Mutating a minibinder against a DNA repair methyltransferase

The target is methylated-DNA--protein-cysteine methyltransferase from Gammaproteobacteria, a protein that repairs alkylated DNA by moving the alkyl group onto one of its own cysteines.

Target sequence, which may be one domain of the protein: MYTDYIESPLGLVEFKASDKGITQLIFCGTQSIKTANNPITDLCKQQLIEYFSGKRKQFDVPLDPKGTDFQKLVWKHLSHIPFGKTLSYLDIAKLVNRPKGSQAVGGANGRNPISIIVPCHRVVGSNGALTGYAGGIERKLWLLAHEGIAIKHSKEVDALDLNNVINTRQAKTQFLK

Starting minibinder, 73 residues: MDQIEMVQKLMKLAREKGVNPEETGFRLAKILVHYFRKGDKEALERLYKALMKAKSFEEAMKIMREYEKEMAQ

Backbone model:
């Protein structure tokens, strides 16, 4: 298991790799693990630098996320959401052939082990509402803004509405310190 | 109100001024979440209206600093 760090506009990022690919990427407060890099972590670091500077819109570093078959299926479909675009939880539920499974998709989305590169921040509510984000809603706001997302939904709803995020139980939990 | 639009506008103004747009944008995102957690919808609406009317980076930063001052109290 290899581990490395990068400073970012959103704070310190910790990422881990197996011999096969990146297994984890999280926002952290401080470095808690001694670095042990390999070619995969070196590539990941370079691509993150390029992403945060606005020069990279797609990642091609190898990935090795651990999870259930359902979680991995959800994360695979997340990875196909282009930079600057969003899908709803319902859209993803339909793509994984579980059209009534938006809540289960939300759970899998929230358990995404590889932030940014597996773009769970690109999944929003059907009315453009921000639901929760493991890295905190302020980081989700920033990531969406960074990617140039203009979220279009019904003509009667604003593109992105933080108030809708407050009205969900998941989002309220994340907002409470 | 579109919180993404606010962050995007500030980042654009910062970029045009040659100031780090990424860090500046995250500074605003934290302000938005602070007032959101406080439940202060009126402060968020005032911030939105003022920021979207700002014509320069300096004007936008003056607005932001006023809200940051209140946060520190």
């Amino acid at each position: 298991m290899y581990t490395d760090y990068i400073e970012s506009p959103l704070g310190l990022v910790e990422f881990k790799a197996s011999d096969k690919g990146i297994t984890q990427l999280i926002f952290c407060g401080t470095q808690s693990i001694k670095t042990a890099n390999n070619p995969i972590t070196d590539l990941c670091k370079q691509q993150l630098i390029e992403y945060f500077s606005g020069k990279r819109k797609q990642f091609d570093v190898p990935l090795d996320p651990k999870g259930t078959d359902f979680q991995k299926l959800v994360w695979k479909h997340l990875s196909h959401i282009p930079f600057g675009k969003t899908l709803s939880y319902l859209d993803i539920a339909k793509l994984v052939n579980r059209p009534k499974g938006s809540q289960a998709v939300g759970g899998a989305n929230g358990r995404n082990p590889i932030s940014i590169i597996v773009p769970c921040h690109r999944v929003v509510g059907s009315n453009g509402a921000l639901t929760g984000y493991a890295g905190g809603i302020e980081r989700k706001l920033w990531l969406l803004a960074h990617e140039g997302i203009a979220i279009k939904h019904s003509k009667e709803v604003d593109a992105l509405d933080l108030n809708n995020v407050i009205n969900t139980r998941q989002a309220k939990t994340q907002f409470l310190k | 109100m579109d919180q993404i639009e606010m962050v995007q506008k500030l980042m654009k103004l910062a970029r045009e001024k040659g100031v780090n747009p990424e860090e500046t944008g995250f500074r605003l995102a934290k302000i938005l979440v602070h007032y959101f957690r406080k439940g202060d919808k009126e402060a968020l609406e005032r911030l939105y209206k003022a920021l979207m009317k700002a014509k320069s980076f300096e004007e936008a930063m003056k607005i932001m600093r006023e809200y940051e001052k209140e946060m520190a109290q």

All structures and binding outcomes described here are computed predictions, not measurements.

The site is a largely hydrophobic helical surface formed by target Ile137, Glu138, Arg139, Leu141, Trp142, Leu144 and Ala145, bordered by loop residues Pro9, Leu10 and Ile149. The starting binder meets it with Gln3, Ile4, Val7, Gln8 and Met11 from its first helix, and Glu22, Glu23, Phe26, Ala29, Val33 and Arg37 from its second. Each mutant is built on the best design so far and compared with it, and its mutations are kept only if it ranks higher.

The first mutant has tyrosine in place of Phe36, and predicted binding moves sharply upward. Phenylalanine, on the second helix, only grazes target Leu162, whereas tyrosine rests against target Ala171. The added hydroxyl may suit a partly exposed position, although it shows no hydrogen bond in this model. Tyr36 is carried forward.

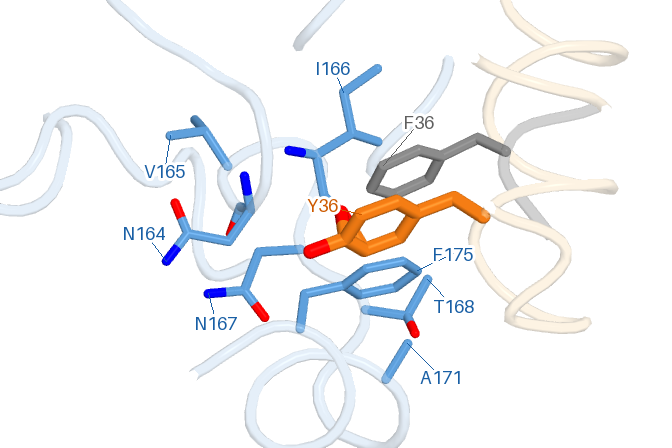
Tyrosine (orange) in place of Phe36 (gray), with target residues including Val165, Ala171 and Phe175 in blue. Throughout, dashed lines are the polar contacts of just the one model drawn; only those that persist from model to model count as bonds in the text.

In terms of binding, proline in place of Glu22 is predicted to be far inferior to the best design so far. Glu22, on the second helix, lies against target Pro9 and Trp142 and hydrogen-bonds to Trp142 through its backbone. With proline the binder docks differently and these contacts vanish, perhaps because the ring constrains the backbone.

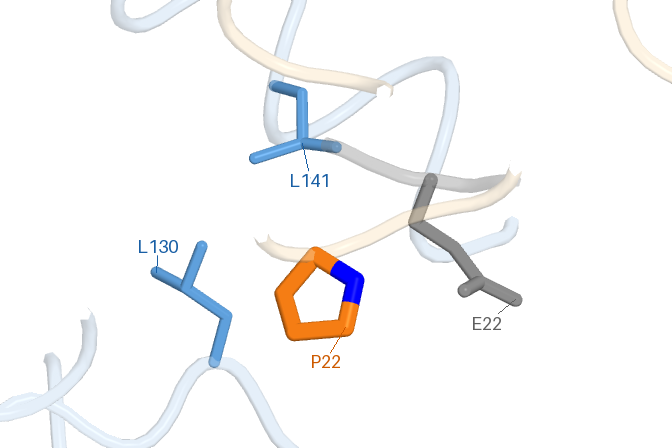
Proline in place of Glu22, with target Leu130 and Leu141.

With leucine in place of Gln3, lysine in place of Arg15 and aspartate in place of Glu22, computed affinity turns out higher. Leu3 gives up target Ile166 but keeps Leu141, a natural hydrophobic partner, and its backbone bonds to target Thr173. Asp22 preserves the glutamate's contacts, and Lys15 only brushes target His153. The binder shifts, bringing Met11 against target Ile149. No single mutation can be credited, and all three are kept.

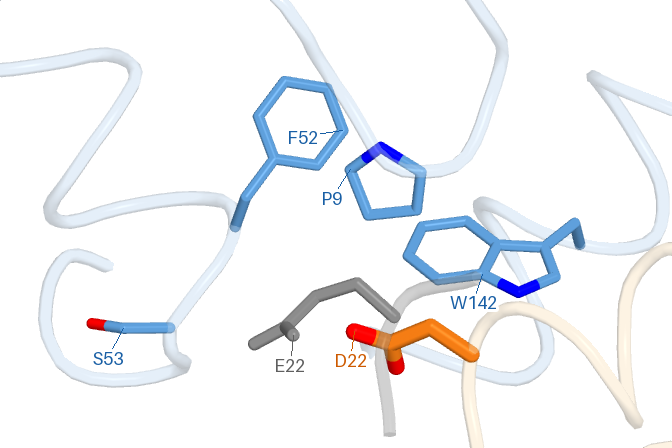
Aspartate in place of Glu22, with target Pro9, Phe52, Ser53 and Trp142.

Phenylalanine in place of Leu3 sends predicted binding steeply downward. The ring touches target Leu141 and Ile166, but the binder shifts, losing the bond to target Thr173 and Met11's contact with target Ile149. The ring may be too bulky for the previous seating.

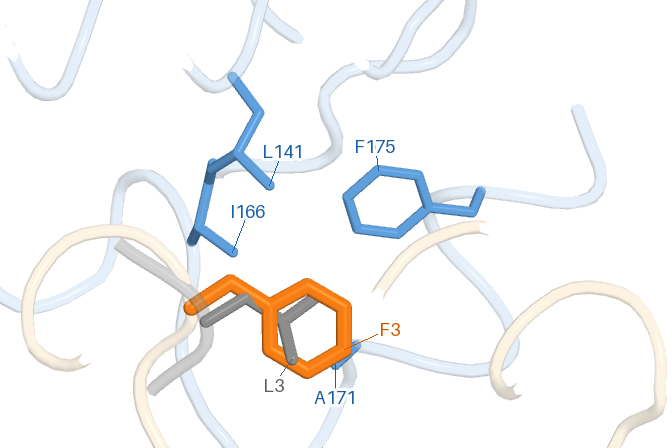
Phenylalanine in place of Leu3, with target Leu141 and Ile166.

Asparagine in place of Asp2 is expected to make an inferior binder. Aspartate, in the opening loop, hydrogen-bonds to target Thr173, while asparagine lies against target Ile151 instead. Binder Gln8 and Met11 stop packing against target Ile149, although Gln8 bonds to its backbone. The carboxylate may be the better partner for the threonine.

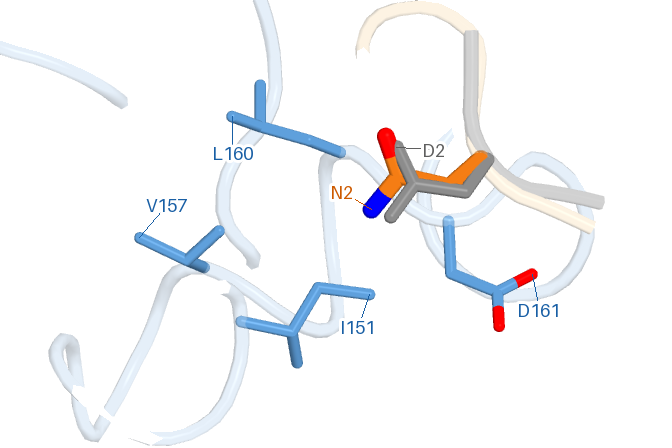
Asparagine in place of Asp2, with target Ile151 and Leu160.

With histidine in place of Gln8, threonine in place of Asp22 and methionine in place of Arg37, modelled affinity is much lower. The old residues held target Ala145, Ile149, Pro9 and Trp142 and formed a salt bridge to Glu138. The new ones meet target Glu138, Leu130 and Ser53, respectively, in a different binding mode. Changing three anchors together obscures which matters most.

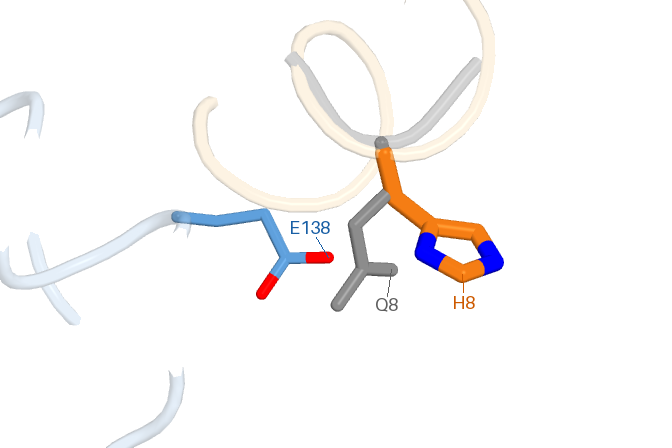
Histidine in place of Gln8, with target Glu138.

For lysine in place of Tyr35 and phenylalanine in place of Tyr36, the predicted direction is strongly downward. In the best design so far, Tyr36 hydrogen-bonds to the backbone of target Leu130 and leans on Phe175 and Leu176. Phenylalanine lacks the hydroxyl and moves to target Val165, while Lys35 loses only a glancing contact with target Phe175. The missing hydroxyl is a plausible cause, consistent with the first mutant.

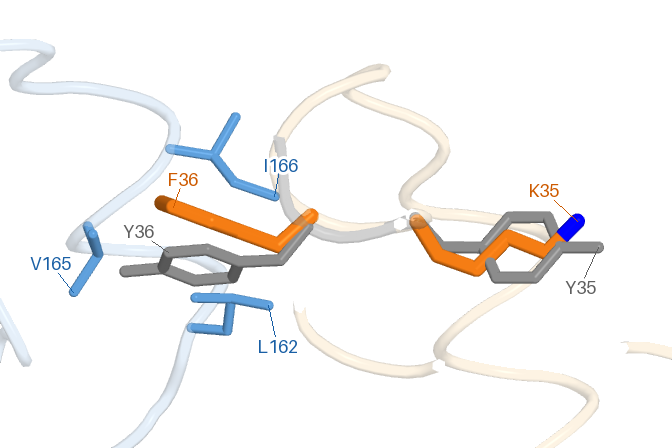
Lysine in place of Tyr35 and phenylalanine in place of Tyr36, with target Leu162, Val165 and Ile166.

Leucine in place of Asp22 with histidine in place of Tyr36 makes the binder far inferior in the prediction. Leu22 retains the contacts with target Pro9 and Trp142, but His36 finds no stable partner. This points toward the loss of tyrosine, though removing the aspartate may also contribute.

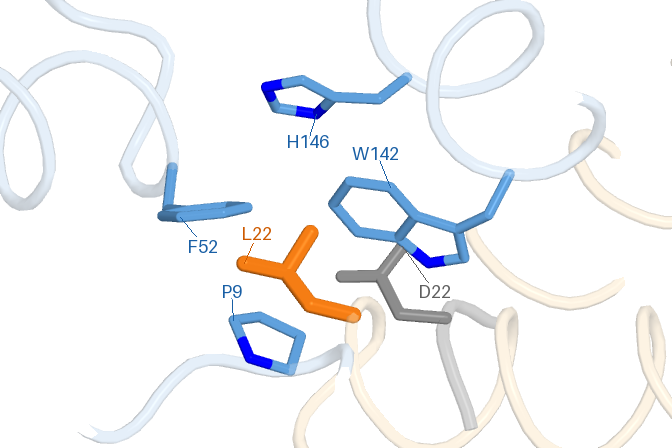
Leucine in place of Asp22, with target Pro9 and Trp142.

Computed affinity with threonine in place of Ala29 and leucine in place of Lys41 turns out much lower. Thr29 keeps alanine's contacts with target Glu138 and Leu141, adding Trp142 and a bond to the Glu138 backbone. However, the binder shifts and its first helix loses packing against target Leu141 and Ile149. On the third helix, Leu41 trades target Phe175 for a faint touch of Leu162. Local gains seem to be outweighed by losses elsewhere.

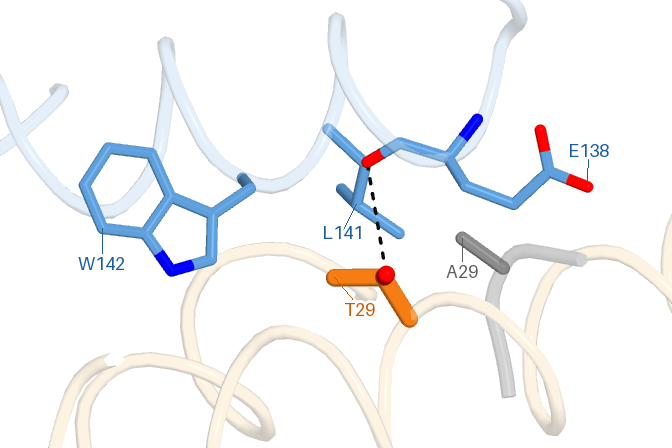
Threonine in place of Ala29, with target Glu138, Leu141 and Trp142.

Aspartate in place of Phe26, asparagine in place of Leu32 and glutamate in place of Tyr35 take predicted binding far downward. Phe26 had nestled among target Leu10, Glu138, Arg139 and Trp142, and Leu32 against target Leu141. The mutant cannot be placed reliably on the target, probably because small polar groups cover this surface poorly.

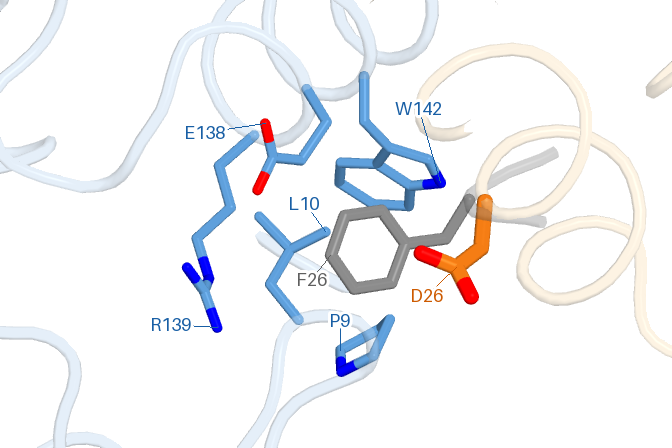
Aspartate in place of Phe26, overlaid on the earlier design's pose, with target Leu10, Glu138, Arg139 and Trp142.

Valine in place of Leu3 leaves predicted binding inferior to that of the best design so far. Valine touches target Leu141 and Leu160, but the bond to target Thr173 goes, as does the binder's packing against target Ile149. Since both smaller and larger hydrophobic residues fall short of leucine, shape appears to matter here.

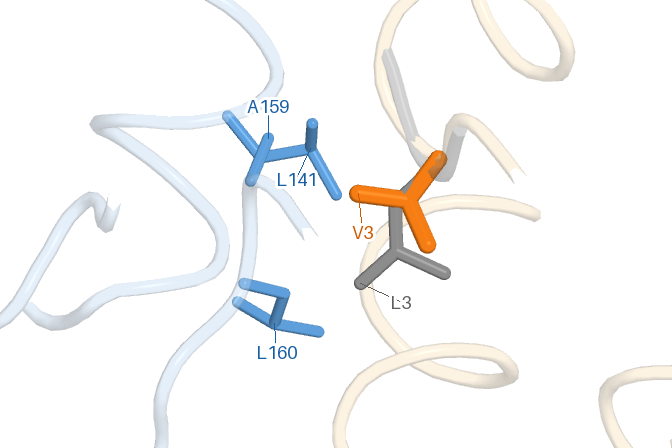
Valine in place of Leu3, with target Leu141, Ala159 and Leu160.

With phenylalanine in place of Met1, glutamine in place of Leu32 and methionine in place of Leu44, expected affinity is much lower. Position 1 loses its slight contacts, and position 44 lets go of target Phe175. Gln32 still meets target Leu141, but an amide is presumably a poorer match for it than leucine. These effects cannot be separated.

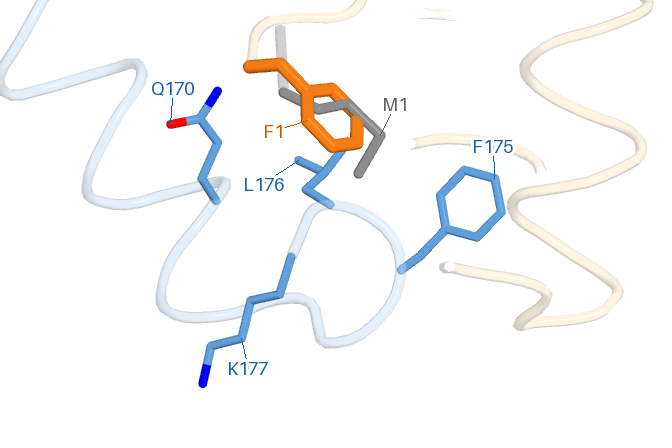
Phenylalanine in place of Met1, with target Gln170 and Phe175.

Glutamine in place of Glu5, phenylalanine in place of Asp22 and leucine in place of Gly39 push modelled binding sharply downward. Phe22 keeps the aspartate's contacts and adds target Ser53 and His146. Position 5 has no lasting contact either way, and loop position 39 loses only a brush with target Phe175. The contacts do not explain the drop.

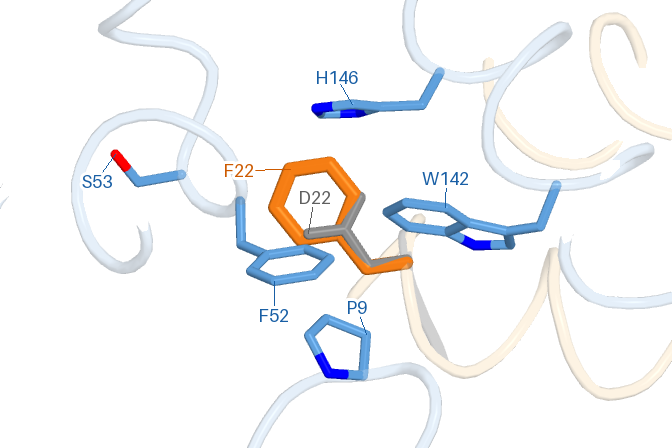
Phenylalanine in place of Asp22, with target Pro9, Ser53, Trp142 and His146.

Glutamine in place of Asp2, leucine in place of Tyr36 and tyrosine in place of Lys41 are predicted to give an inferior binder. All three new residues touch target Phe175, Tyr41 only lightly, but the hydrogen bonds to target Thr173 and Leu130 disappear. The new packing apparently does not make up for them.

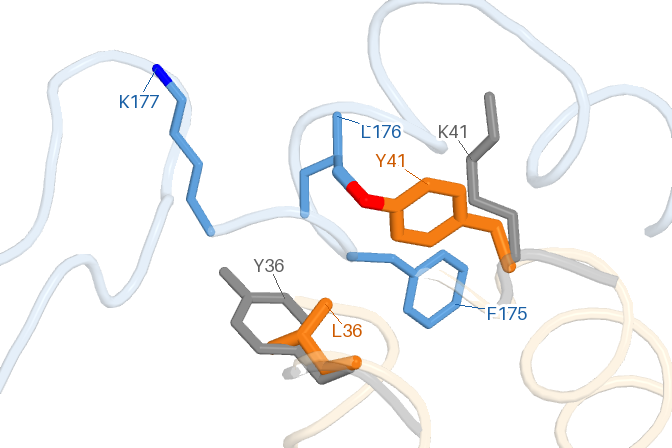
Leucine in place of Tyr36 and tyrosine in place of Lys41, with target Phe175, Leu176 and Lys177.

With tryptophan in place of Asp22, computed affinity turns out lower. The packing against target Pro9 and Trp142 and the backbone hydrogen bond all persist, so the contacts offer no explanation. One possibility is that a short acidic residue stabilizes the start of the second helix.

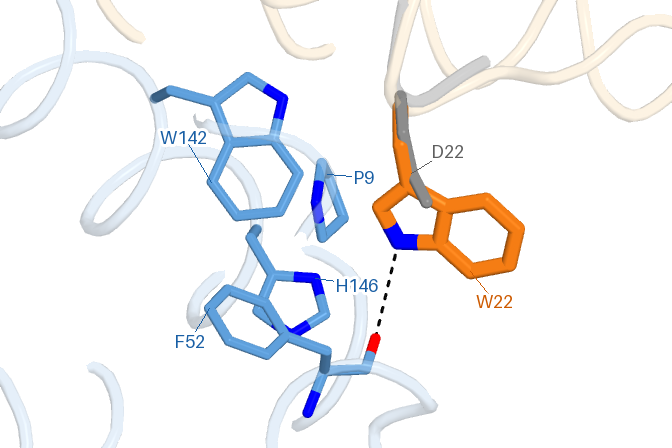
Tryptophan in place of Asp22, with target Pro9 and Trp142.

For tryptophan in place of Met11, the predicted direction is steeply downward. Methionine fits against target Trp142 and Ile149, whereas tryptophan ends up on target Ile137 with the binder docked differently. The rigid indole probably cannot fit where the flexible chain does.

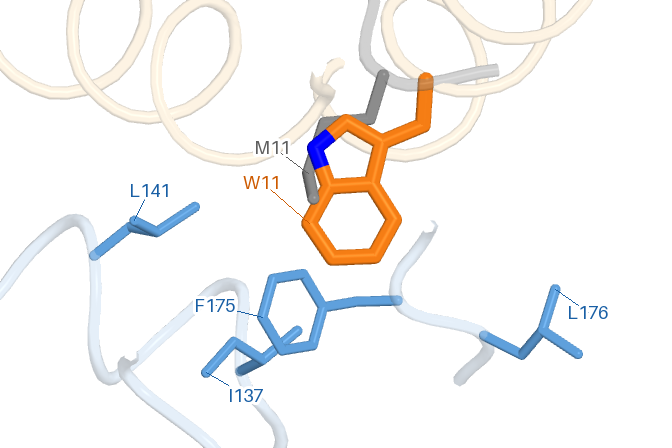
Tryptophan in place of Met11, with target Ile137 and Leu141.

Alanine in place of Val33 with glutamate in place of Arg37 makes predicted binding superior to that of the best design so far. Ala33 keeps valine's contacts with target Ile137 and Glu138. Glu37 replaces a salt bridge to target Glu138 with a nearby like charge, and binder Ile4, Val7 and Ala29 lose contact with target Leu141. These changes do not account for the gain, although alanine may relieve crowding. Both mutations are kept.

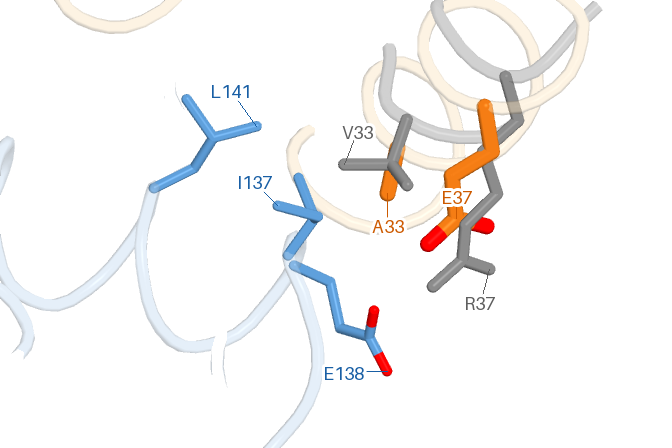
Alanine in place of Val33 and glutamate in place of Arg37, with target Ile137, Glu138 and Leu141.

With arginine in place of Leu3 and tyrosine in place of Val7, modelled affinity is much lower. The old residues covered target Leu141 and Ala145. In a different binding mode, Arg3 reaches target Pro9 and Tyr7 meets target Glu138 and Leu141. Added charge and bulk together probably disrupt the first helix's hydrophobic fit.

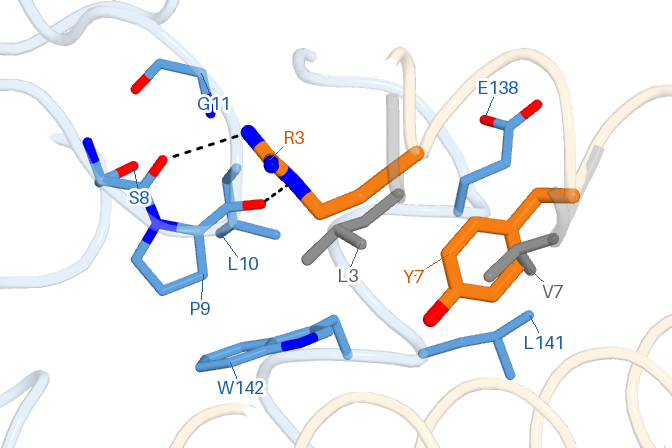
Arginine in place of Leu3 and tyrosine in place of Val7, with target Pro9, Glu138 and Leu141.

The best design overall differs from the start by Leu3, Lys15, Asp22, Ala33, Tyr36 and Glu37. Its predicted binding is far better, and its interface is modelled with confidence.

Final sequence: MDLIEMVQKLMKLAKEKGVNPDETGFRLAKILAHYYEKGDKEALERLYKALMKAKSFEEAMKIMREYEKEMAQ

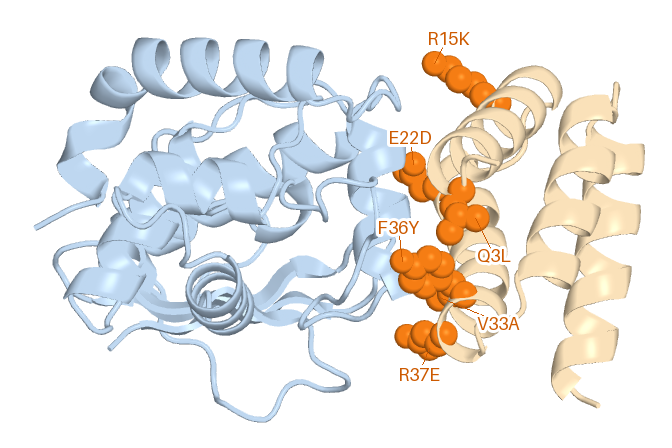
The final complex, with the target pale blue, the binder pale orange and the mutated side chains as orange spheres.

The predictions favor a binder that lays two helices across the site with closely fitted side chains. On the first, aliphatic Leu3, Ile4 and Val7, helped by Gln8, cover target Leu141, Leu144 and Ala145, while flexible Met11 meets target Trp142. On the second, they favor a short acidic residue at 22 beside target Pro9 and Trp142, an aromatic ring at 26, leucine at 32 and small residues at 29 and 33, though the evidence for the last four comes only from combined mutations. Tyrosine at 36, which bonds to the backbone of target Leu130 in the final model, gives the clearest single gain. The salt bridge from position 37 appears dispensable, at least alongside Ala33.

The predictions disfavor aromatic bulk at binder positions 3 and 11, valine at 3, proline or tryptophan at 22, asparagine at 2, and combinations that make the hydrophobic face polar. Extra contacts at one residue are a poor guide, especially when the rest of the binder shifts as they form.